Mutations in an antibody Fv directed at a Sulfolobus plasmid protein

The site on this conserved conjugative plasmid protein from Sulfolobus acidocaldarius posed a mixed chemical problem. Arginines lay among glutamates and exposed nonpolar side chains, across helices, strands and a loop, so a binder had to accommodate both charges while covering greasy surface. All structures and changes in binding were computed, and none was checked by measurement.

Target: MSRLVIEMSIRHKELSEIEQRVLRFLLKNDGTALSDIIEKTRSSPNSVTSALRELIEVGLVEERREEVFPRRRFLYLTGKGKVVAKKLDEIYSLLEN

Starting Fv: VH: EVQLVESGGGLVQPGGSLRLSCAASGFSFSNIYLDWVRQAPGKGLEWVADVNFDSDNAIYNQRFKGRFTLSVDRSKNTLYLQMNSLRAEDTAVYYCARSTGFSAAFDYWGQGTLVTVSS VL: DIQMTQSPSSLSASVGDRVTITCKASQDIITELAWYQQKPGKAPKLLIYSAFILQTGVPSRFSGSGSGTDFTLTISSLQPEDFATYYCQQDDMDPYTFGQGTKVEIK

Predicted starting complex, target first:
Amino acid sequence: MSRLVIEMSIRHKELSEIEQRVLRFLLKNDGTALSDIIEKTRSSPNSVTSALRELIEVGLVEERREEVFPRRRFLYLTGKGKVVAKKLDEIYSLLEN
Amino acid sequence: EVQLVESGGGLVQPGGSLRLSCAASGFSFSNIYLDWVRQAPGKGLEWVADVNFDSDNAIYNQRFKGRFTLSVDRSKNTLYLQMNSLRAEDTAVYYCARSTGFSAAFDYWGQGTLVTVSS
Amino acid sequence: DIQMTQSPSSLSASVGDRVTITCKASQDIITELAWYQQKPGKAPKLLIYSAFILQTGVPSRFSGSGSGTDFTLTISSLQPEDFATYYCQQDDMDPYTFGQGTKVEIK
Repeated sequence: MSRLVIEMSIRHKELSEIEQRVLRFLLKNDGTALSDIIEKTRSSPNSVTSALRELIEVGLVEERREEVFPRRRFLYLTGKGKVVAKKLDEIYSLLEN
Repeated sequence: EVQLVESGGGLVQPGGSLRLSCAASGFSFSNIYLDWVRQAPGKGLEWVADVNFDSDNAIYNQRFKGRFTLSVDRSKNTLYLQMNSLRAEDTAVYYCARSTGFSAAFDYWGQGTLVTVSS
Repeated sequence: DIQMTQSPSSLSASVGDRVTITCKASQDIITELAWYQQKPGKAPKLLIYSAFILQTGVPSRFSGSGSGTDFTLTISSLQPEDFATYYCQQDDMDPYTFGQGTKVEIK
């Protein structure tokens, strides 16, 4: 197996740029609808949808339905997701200086 | 494996009542919704109601307001649909279906139970 | 309620054909759309959720696209087992609603 193929396999365990943006956005805006995430991250609907699917699958984000009409779905950081998002913010703060 | 088994369908006269059951097994009920979806003969699909199995919070299609009621028996992992004041237009196959908090798409369906409302 | 309109209502096709079915929502539903396959006497089977994500176990010849109000299901090379009725469904807000269906028949 080539080194490139091994590195590509390891990268499936890494957070993509859009996944990182979504986590950092939710850190400051927990409980946000999909449409707001798309608007505020200035990203395509499909890229945000794919990112959220991956973040939910790895346990960093959860989705909850409202209990009253129209029962919109909102995205929240899990406890693990908050820890990861805070670490990302620390990294990006260092890079900005 | 995920299983959803409906029962309780049959022939009933207009104005009558019927109670449908959906026995669920083979999955964790955490963050799970169980839904009833119906299909009149030769027609399309219509969402009836669902319940969040964690909270017992039930939501109904307003078209069935006051006539249909969901309840859950956690000891039997069974969802019930109590149908009252039945009308001919309620004739349909009633499916039990599962969704999660991530998506209200129905990833597993039972085989359905037929309800026929006629004189 | 969000109305879901499918086109065409029916079509005839041969094995190996590329088949395209469209679904239009009466308002913006972002990517909150699912596609189902239903064979006579059987329950619907989920093919696609979130407009474009393939359900586990579904053959890769099925694909979904679109966002907003206009959505497409594509079967790249129709197989004998694909003759069925297909439904779209929005899951953006209750009541969840389905398209009227598209019947795919053998030519």

H: and L: mark the binder's heavy and light chains, each numbered sequentially; unprefixed residues belong to the target. Each round was compared with the template, the best design up to that point.

1. H:Asp50 to Asn with H:Ile59 to Ser seemed, in the predictions, to hurt binding severely. The aspartate had formed salt bridges with Arg65 and Arg71, and the isoleucine had packed against Arg71. The variant could not be placed reliably; lost charge pairing, lost packing or both may have been responsible.

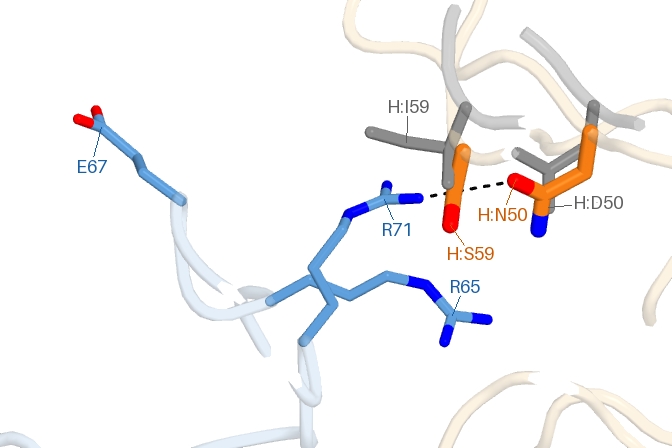
H:Asp50 to Asn and H:Ile59 to Ser with Arg65, Glu67 and Arg71, showing old side chains in gray, new ones in orange and target residues in blue. These views use one predicted model apiece and draw its polar contacts as dashes; the discussion ignores those that don't recur across predictions.

2. H:Tyr33 to Leu with L:Ile30 to Val probably left the Fv binding far less tightly. The tyrosine had rested against Arg65, and the isoleucine against helical Leu34 and Ser35. Both replacements were smaller and may have covered less surface, but no dependable complex emerged.

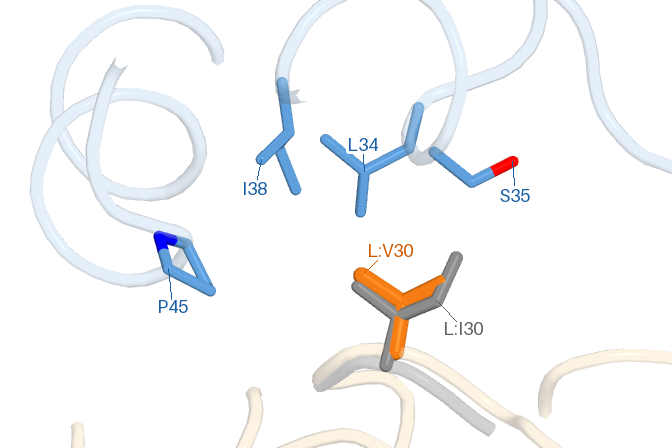
L:Ile30 to Val with Leu34, Ser35, Ile38 and Pro45.

3. For H:Gly101 to Asp with L:Tyr96 to Leu, predicted affinity stayed about the same. H:101 remained marginal to the interface. The leucine lost the tyrosine's hydrogen bonds to Arg65 and Arg71, possibly offset by new packing of H:Ile59 on Val68 and Phe69, and of L:Tyr49 on Arg53. The template was unchanged.

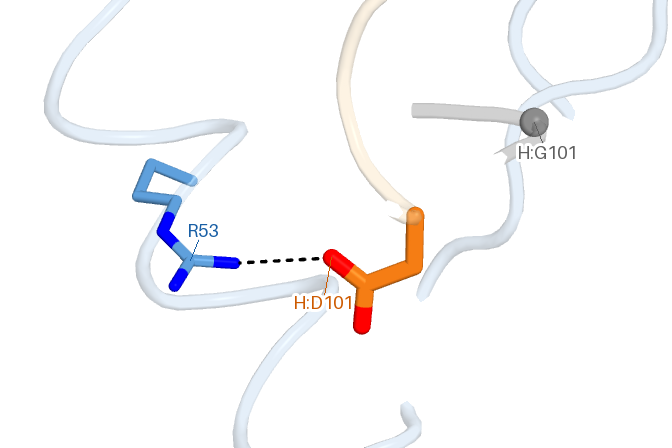
H:Gly101 to Asp with Arg53, the old binder overlaid on the new pose.

4. With H:Ser99 to Thr and L:Asp94 to Thr, recognition was expected to improve. H:Thr99 preserved the hydrogen bond to Arg65. L:Thr94, in CDR-L3, gave up a salt bridge to Arg71 but kept the backbone pairing with Pro70 and added a hydrogen bond to that residue's backbone. H:Tyr33 also gained a bond to the Arg65 backbone. A compact hydroxyl side chain may have suited the target loop. Both mutations entered the template.

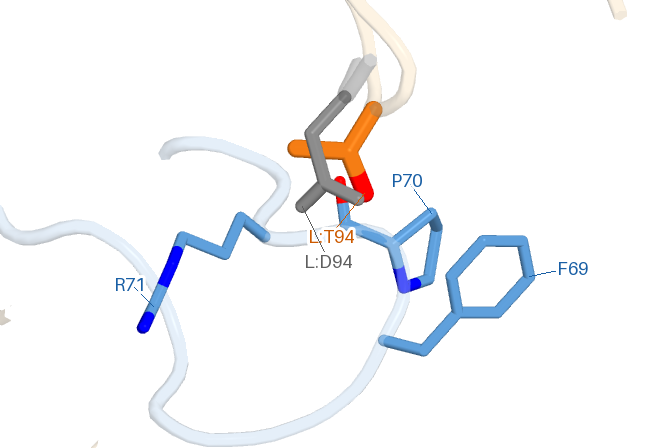
L:Asp94 to Thr with Phe69, Pro70 and Arg71.

5. For H:Ser103 to Gly with L:Asp92 to Leu, the computed call was better. Before and after, H:103 only grazed Glu63, and L:92 only grazed Arg71 and Arg72, so the contacts did not explain the gain. Both were carried forward.

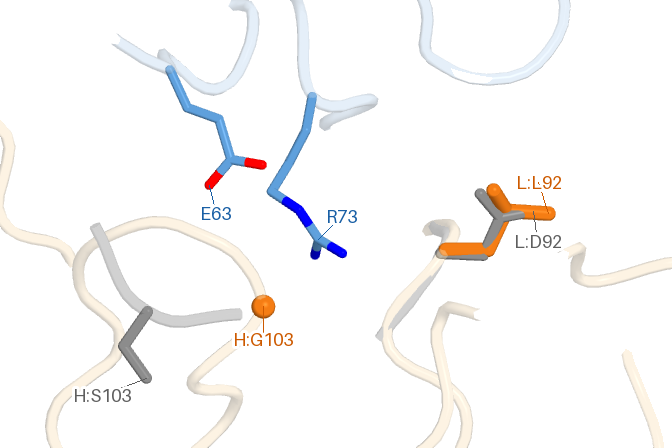
H:Ser103 to Gly and L:Asp92 to Leu with Glu63 and Arg73.

6. The variant with H:Asn57 to Leu and L:Thr94 to Tyr was predicted to perform far worse than the template. The asparagine had hydrogen-bonded to Arg71 and packed on Glu67, while the threonine had held Pro70. No credible pose was found. Leucine lacks a polar group, and the aromatic ring may have crowded the loop.

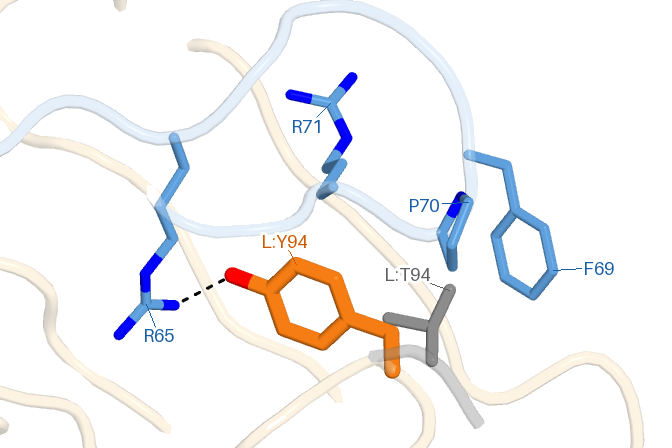
L:Thr94 to Tyr with Arg65, Phe69, Pro70 and Arg71.

7. H:Asn57 to Asp with L:Asp91 to Tyr appeared to weaken modelled binding. H:Asp57 lost a side-chain hydrogen bond to Arg71 and brought negative charge close to Glu67. L:Tyr91 lost both the salt bridge and the backbone hydrogen bond to Arg73. Either change could have been costly.

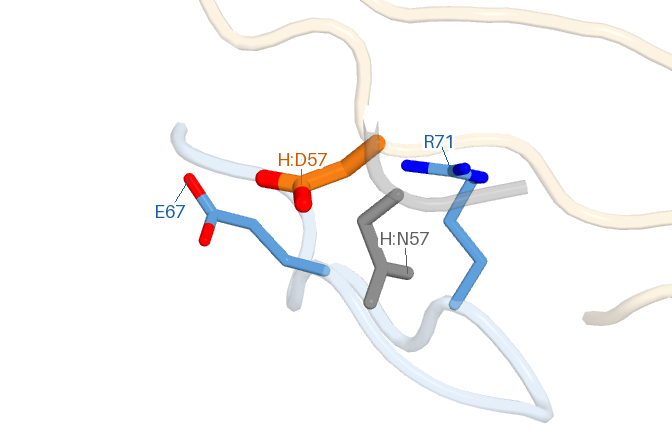
H:Asn57 to Asp with Glu67 and Arg71.

8. H:Asn57 to Asp with H:Phe102 to Asn probably left binding about as tight. H:Asp57 again lay near Glu67. The phenylalanine had contacted Arg53, Ile56 and Glu63, whereas its replacement reached only Ile56. These losses left the even result unexplained, though it pointed toward L:91 as the costlier change in round 7. Neither mutation was kept.

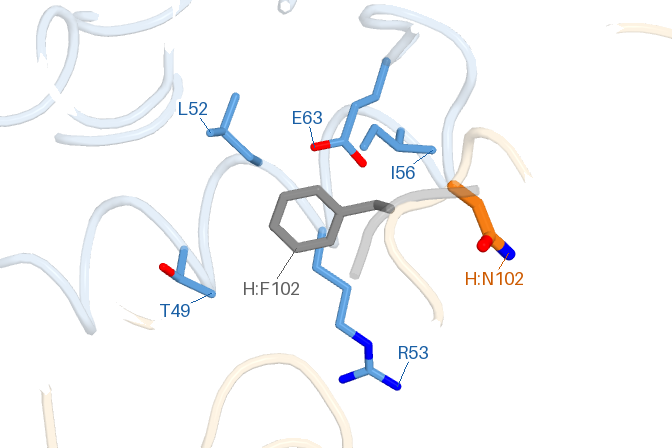
H:Phe102 to Asn with Thr49, Leu52, Arg53, Ile56 and Glu63.

9. For L:Met93 to Glu with L:Thr94 to Asp, predicted affinity fell sharply. The glutamate still packed on Pro70. The aspartate restored the Arg71 salt bridge but lacked the hydrogen bonds to Pro70, and H:Tyr33 lost contacts too. Adjacent carboxylates may have fitted poorly against this partly nonpolar loop.

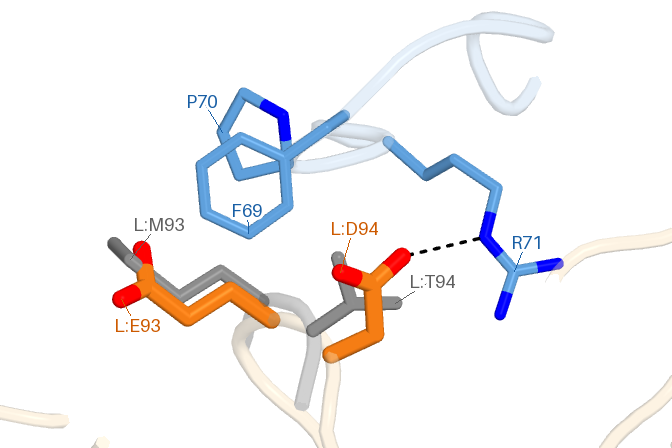
L:Met93 to Glu and L:Thr94 to Asp with Phe69, Pro70 and Arg71.

10. With H:Ile59 to Val and L:Leu92 to Trp, recognition was expected to deteriorate. The shorter valine kept Phe69 and Arg71 but no longer reached Val68. Tryptophan, like leucine, made only glancing contact, so its bulk apparently offered little compensation.

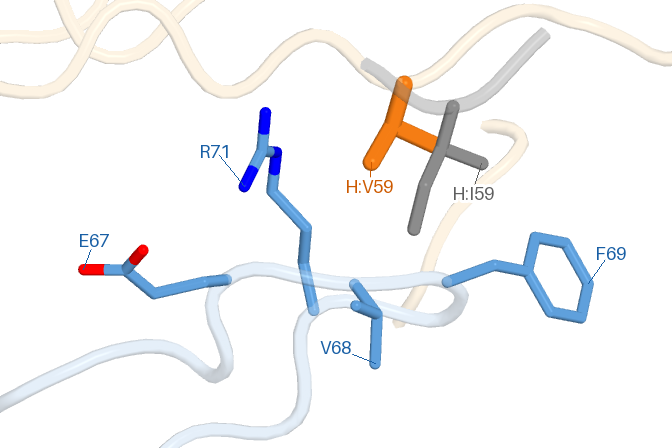
H:Ile59 to Val with Glu67, Val68, Phe69 and Arg71.

11. For L:Thr31 to Tyr with L:Met93 to Lys, the computed call was much worse. The threonine had fitted against Pro45, Asn46 and Thr49, hydrogen-bonding to the last, and the methionine had covered Pro70. With no trustworthy pose, crowding at the helix and repulsion between lysine and the loop arginines remained conjectures.

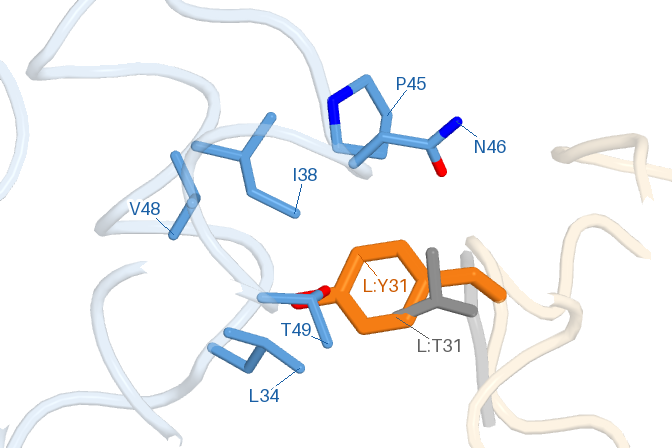
L:Thr31 to Tyr with Leu34, Pro45, Asn46 and Thr49.

12. The variant with L:Asp91 to Gln and L:Thr94 to Phe fell far below the template in predicted performance. Neutral glutamine lost the hold on Arg73. Phenylalanine packed on Phe69 and Arg71 but forfeited the hydrogen bonds to Pro70. Added nonpolar contact apparently could not replace these polar anchors.

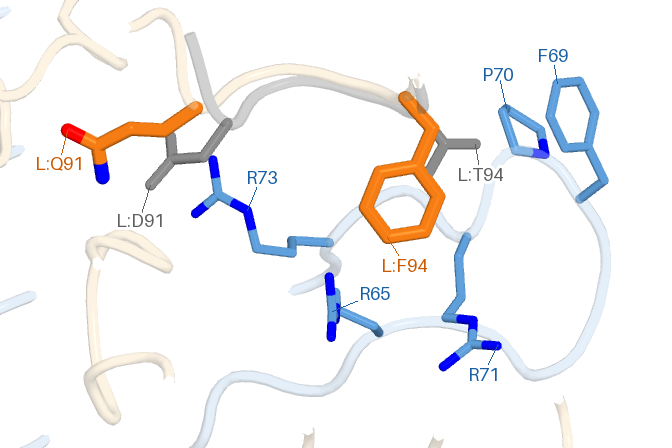
L:Asp91 to Gln and L:Thr94 to Phe with Phe69, Pro70, Arg71 and Arg73.

13. H:Tyr33 to Arg with L:Thr94 to Trp seemed to damage predicted binding badly. The tyrosine had lain against Arg65 and Arg71, where another arginine would plausibly be repelled, and tryptophan again put a ring in place of the threonine bonded to Pro70. The pose was too uncertain to test either explanation.

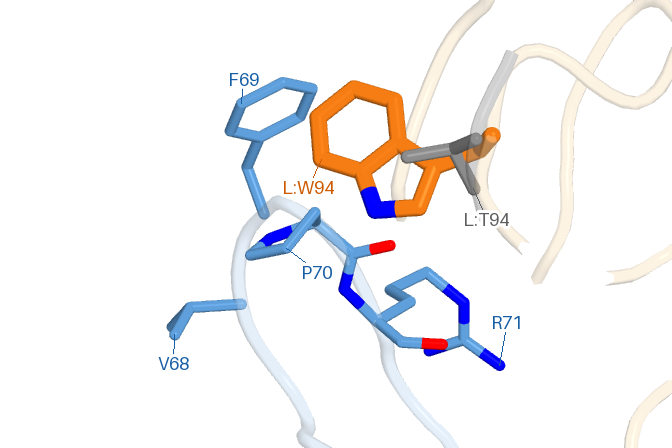
L:Thr94 to Trp with Val68, Phe69, Pro70 and Arg71.

14. Framework L:Tyr49 to Arg with L:Tyr96 to Ser probably left binding much as it was. Their respective hydrogen bonds and packing with Arg53 and Arg65 disappeared, while L:Asp91 gained a salt bridge to Arg65. Together with round 3, this suggested that L:Tyr96 was dispensable. The template stood.

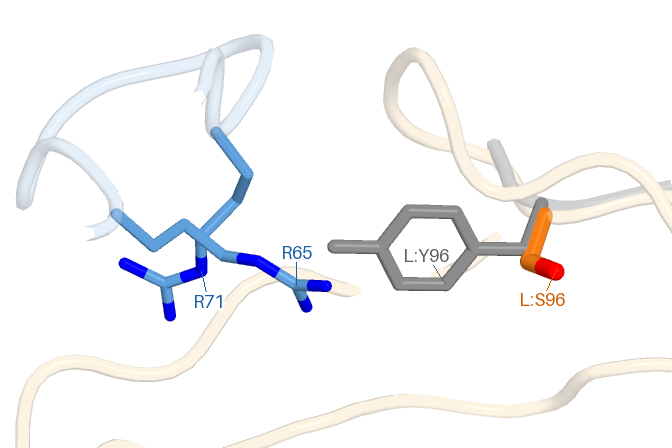
L:Tyr96 to Ser with Arg65 and Arg71.

15. For L:Glu32 to Ser alone, predicted affinity rose. This CDR-L1 position exchanged a salt bridge with Arg73 and packing on Leu34 for a hydrogen bond to Arg73. Since L:Asp91 already paired with that arginine, a second carboxylate may have been harder to bury than a small hydroxyl. The serine was retained.

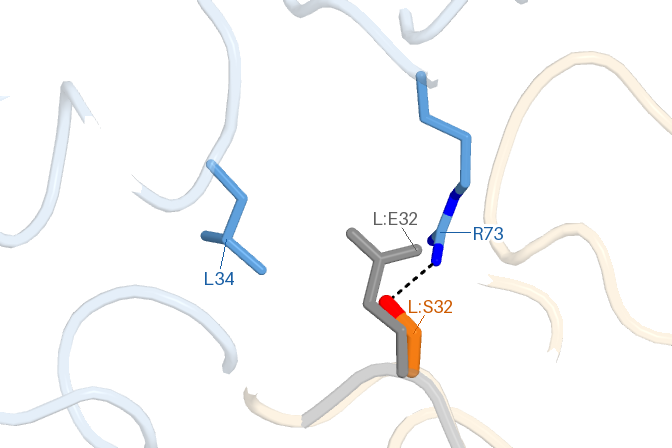
L:Glu32 to Ser with Leu34 and Arg73.

16. With H:Gly101 to Arg and L:Met93 to Leu, recognition was expected to improve. Glycine had scarcely met the target, whereas arginine hydrogen-bonded to the Ile56 backbone. Leucine extended the packing from Pro70 to Arg72, and L:Pro95 gained contact with Phe69. These gains presumably outweighed hydrogen bonds lost by H:Asn31, H:Tyr33 and H:Asn52. Both mutations joined the template.

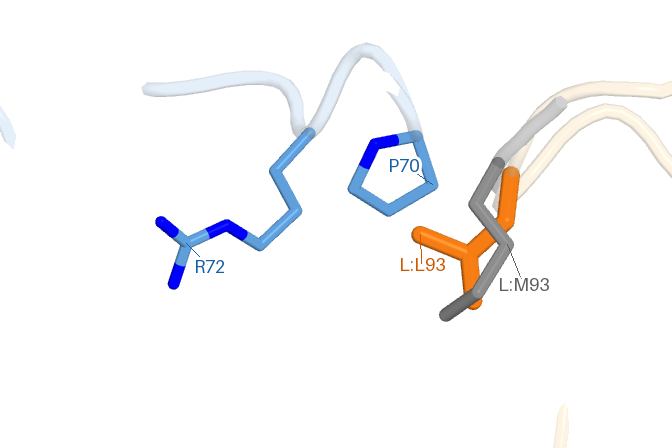
L:Met93 to Leu with Pro70 and Arg72.

17. For H:Tyr33 to Ile with H:Ser55 to Asn, the computed call was worse. H:55 stayed peripheral to Glu67. Isoleucine packed on Arg65 but missed Arg71, which also lost a hydrogen bond from H:Asn57. The flat tyrosine ring probably spanned the two arginines better.

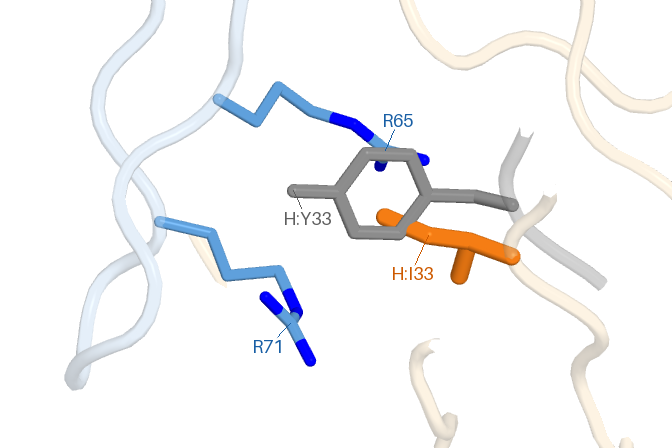
H:Tyr33 to Ile with Arg65 and Arg71.

The round 16 design was the best overall, with a confidently modelled interface and far better predicted binding than the start. It carried H:Thr99, H:Arg101, H:Gly103, L:Ser32, L:Leu92, L:Leu93 and L:Thr94.

Final Fv: VH: EVQLVESGGGLVQPGGSLRLSCAASGFSFSNIYLDWVRQAPGKGLEWVADVNFDSDNAIYNQRFKGRFTLSVDRSKNTLYLQMNSLRAEDTAVYYCARTTRFGAAFDYWGQGTLVTVSS VL: DIQMTQSPSSLSASVGDRVTITCKASQDIITSLAWYQQKPGKAPKLLIYSAFILQTGVPSRFSGSGSGTDFTLTISSLQPEDFATYYCQQDLLTPYTFGQGTKVEIK

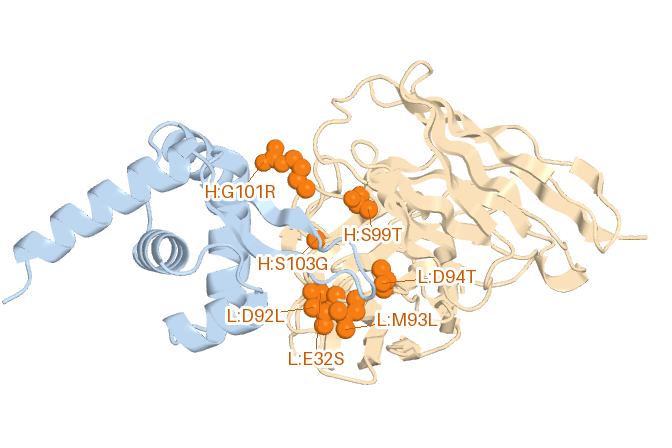
The final complex, with the target in pale blue, the binder in pale orange and side chains differing from the start as orange spheres.

The predictions favored an interface built around Arg65, Arg71 and Arg73: aspartates at H:50 and L:91 for charge pairing, an aromatic ring at H:33, and small hydroxyl side chains at H:99 and L:32. Along the loop from Val68 to Arg72, they favored threonine at L:94 to engage the Pro70 backbone, with branched nonpolar residues at H:59 and L:93. The helices were met by L:Ile30, a compact L:Thr31 and H:Arg101. H:Phe102 packed widely but, like L:Tyr49 and L:Tyr96, appeared replaceable.

Designs fared worse in the predictions when they carried aromatics at L:94 or L:31, charge at L:93, shorter side chains at H:59, or replacements for H:Tyr33 or either anchoring aspartate. These were all paired mutations, so individual blame remained uncertain. Only L:Glu32 to Ser was isolated, and it indicated that even an arginine-rich site can prefer a neutral hydrogen bond to another salt bridge.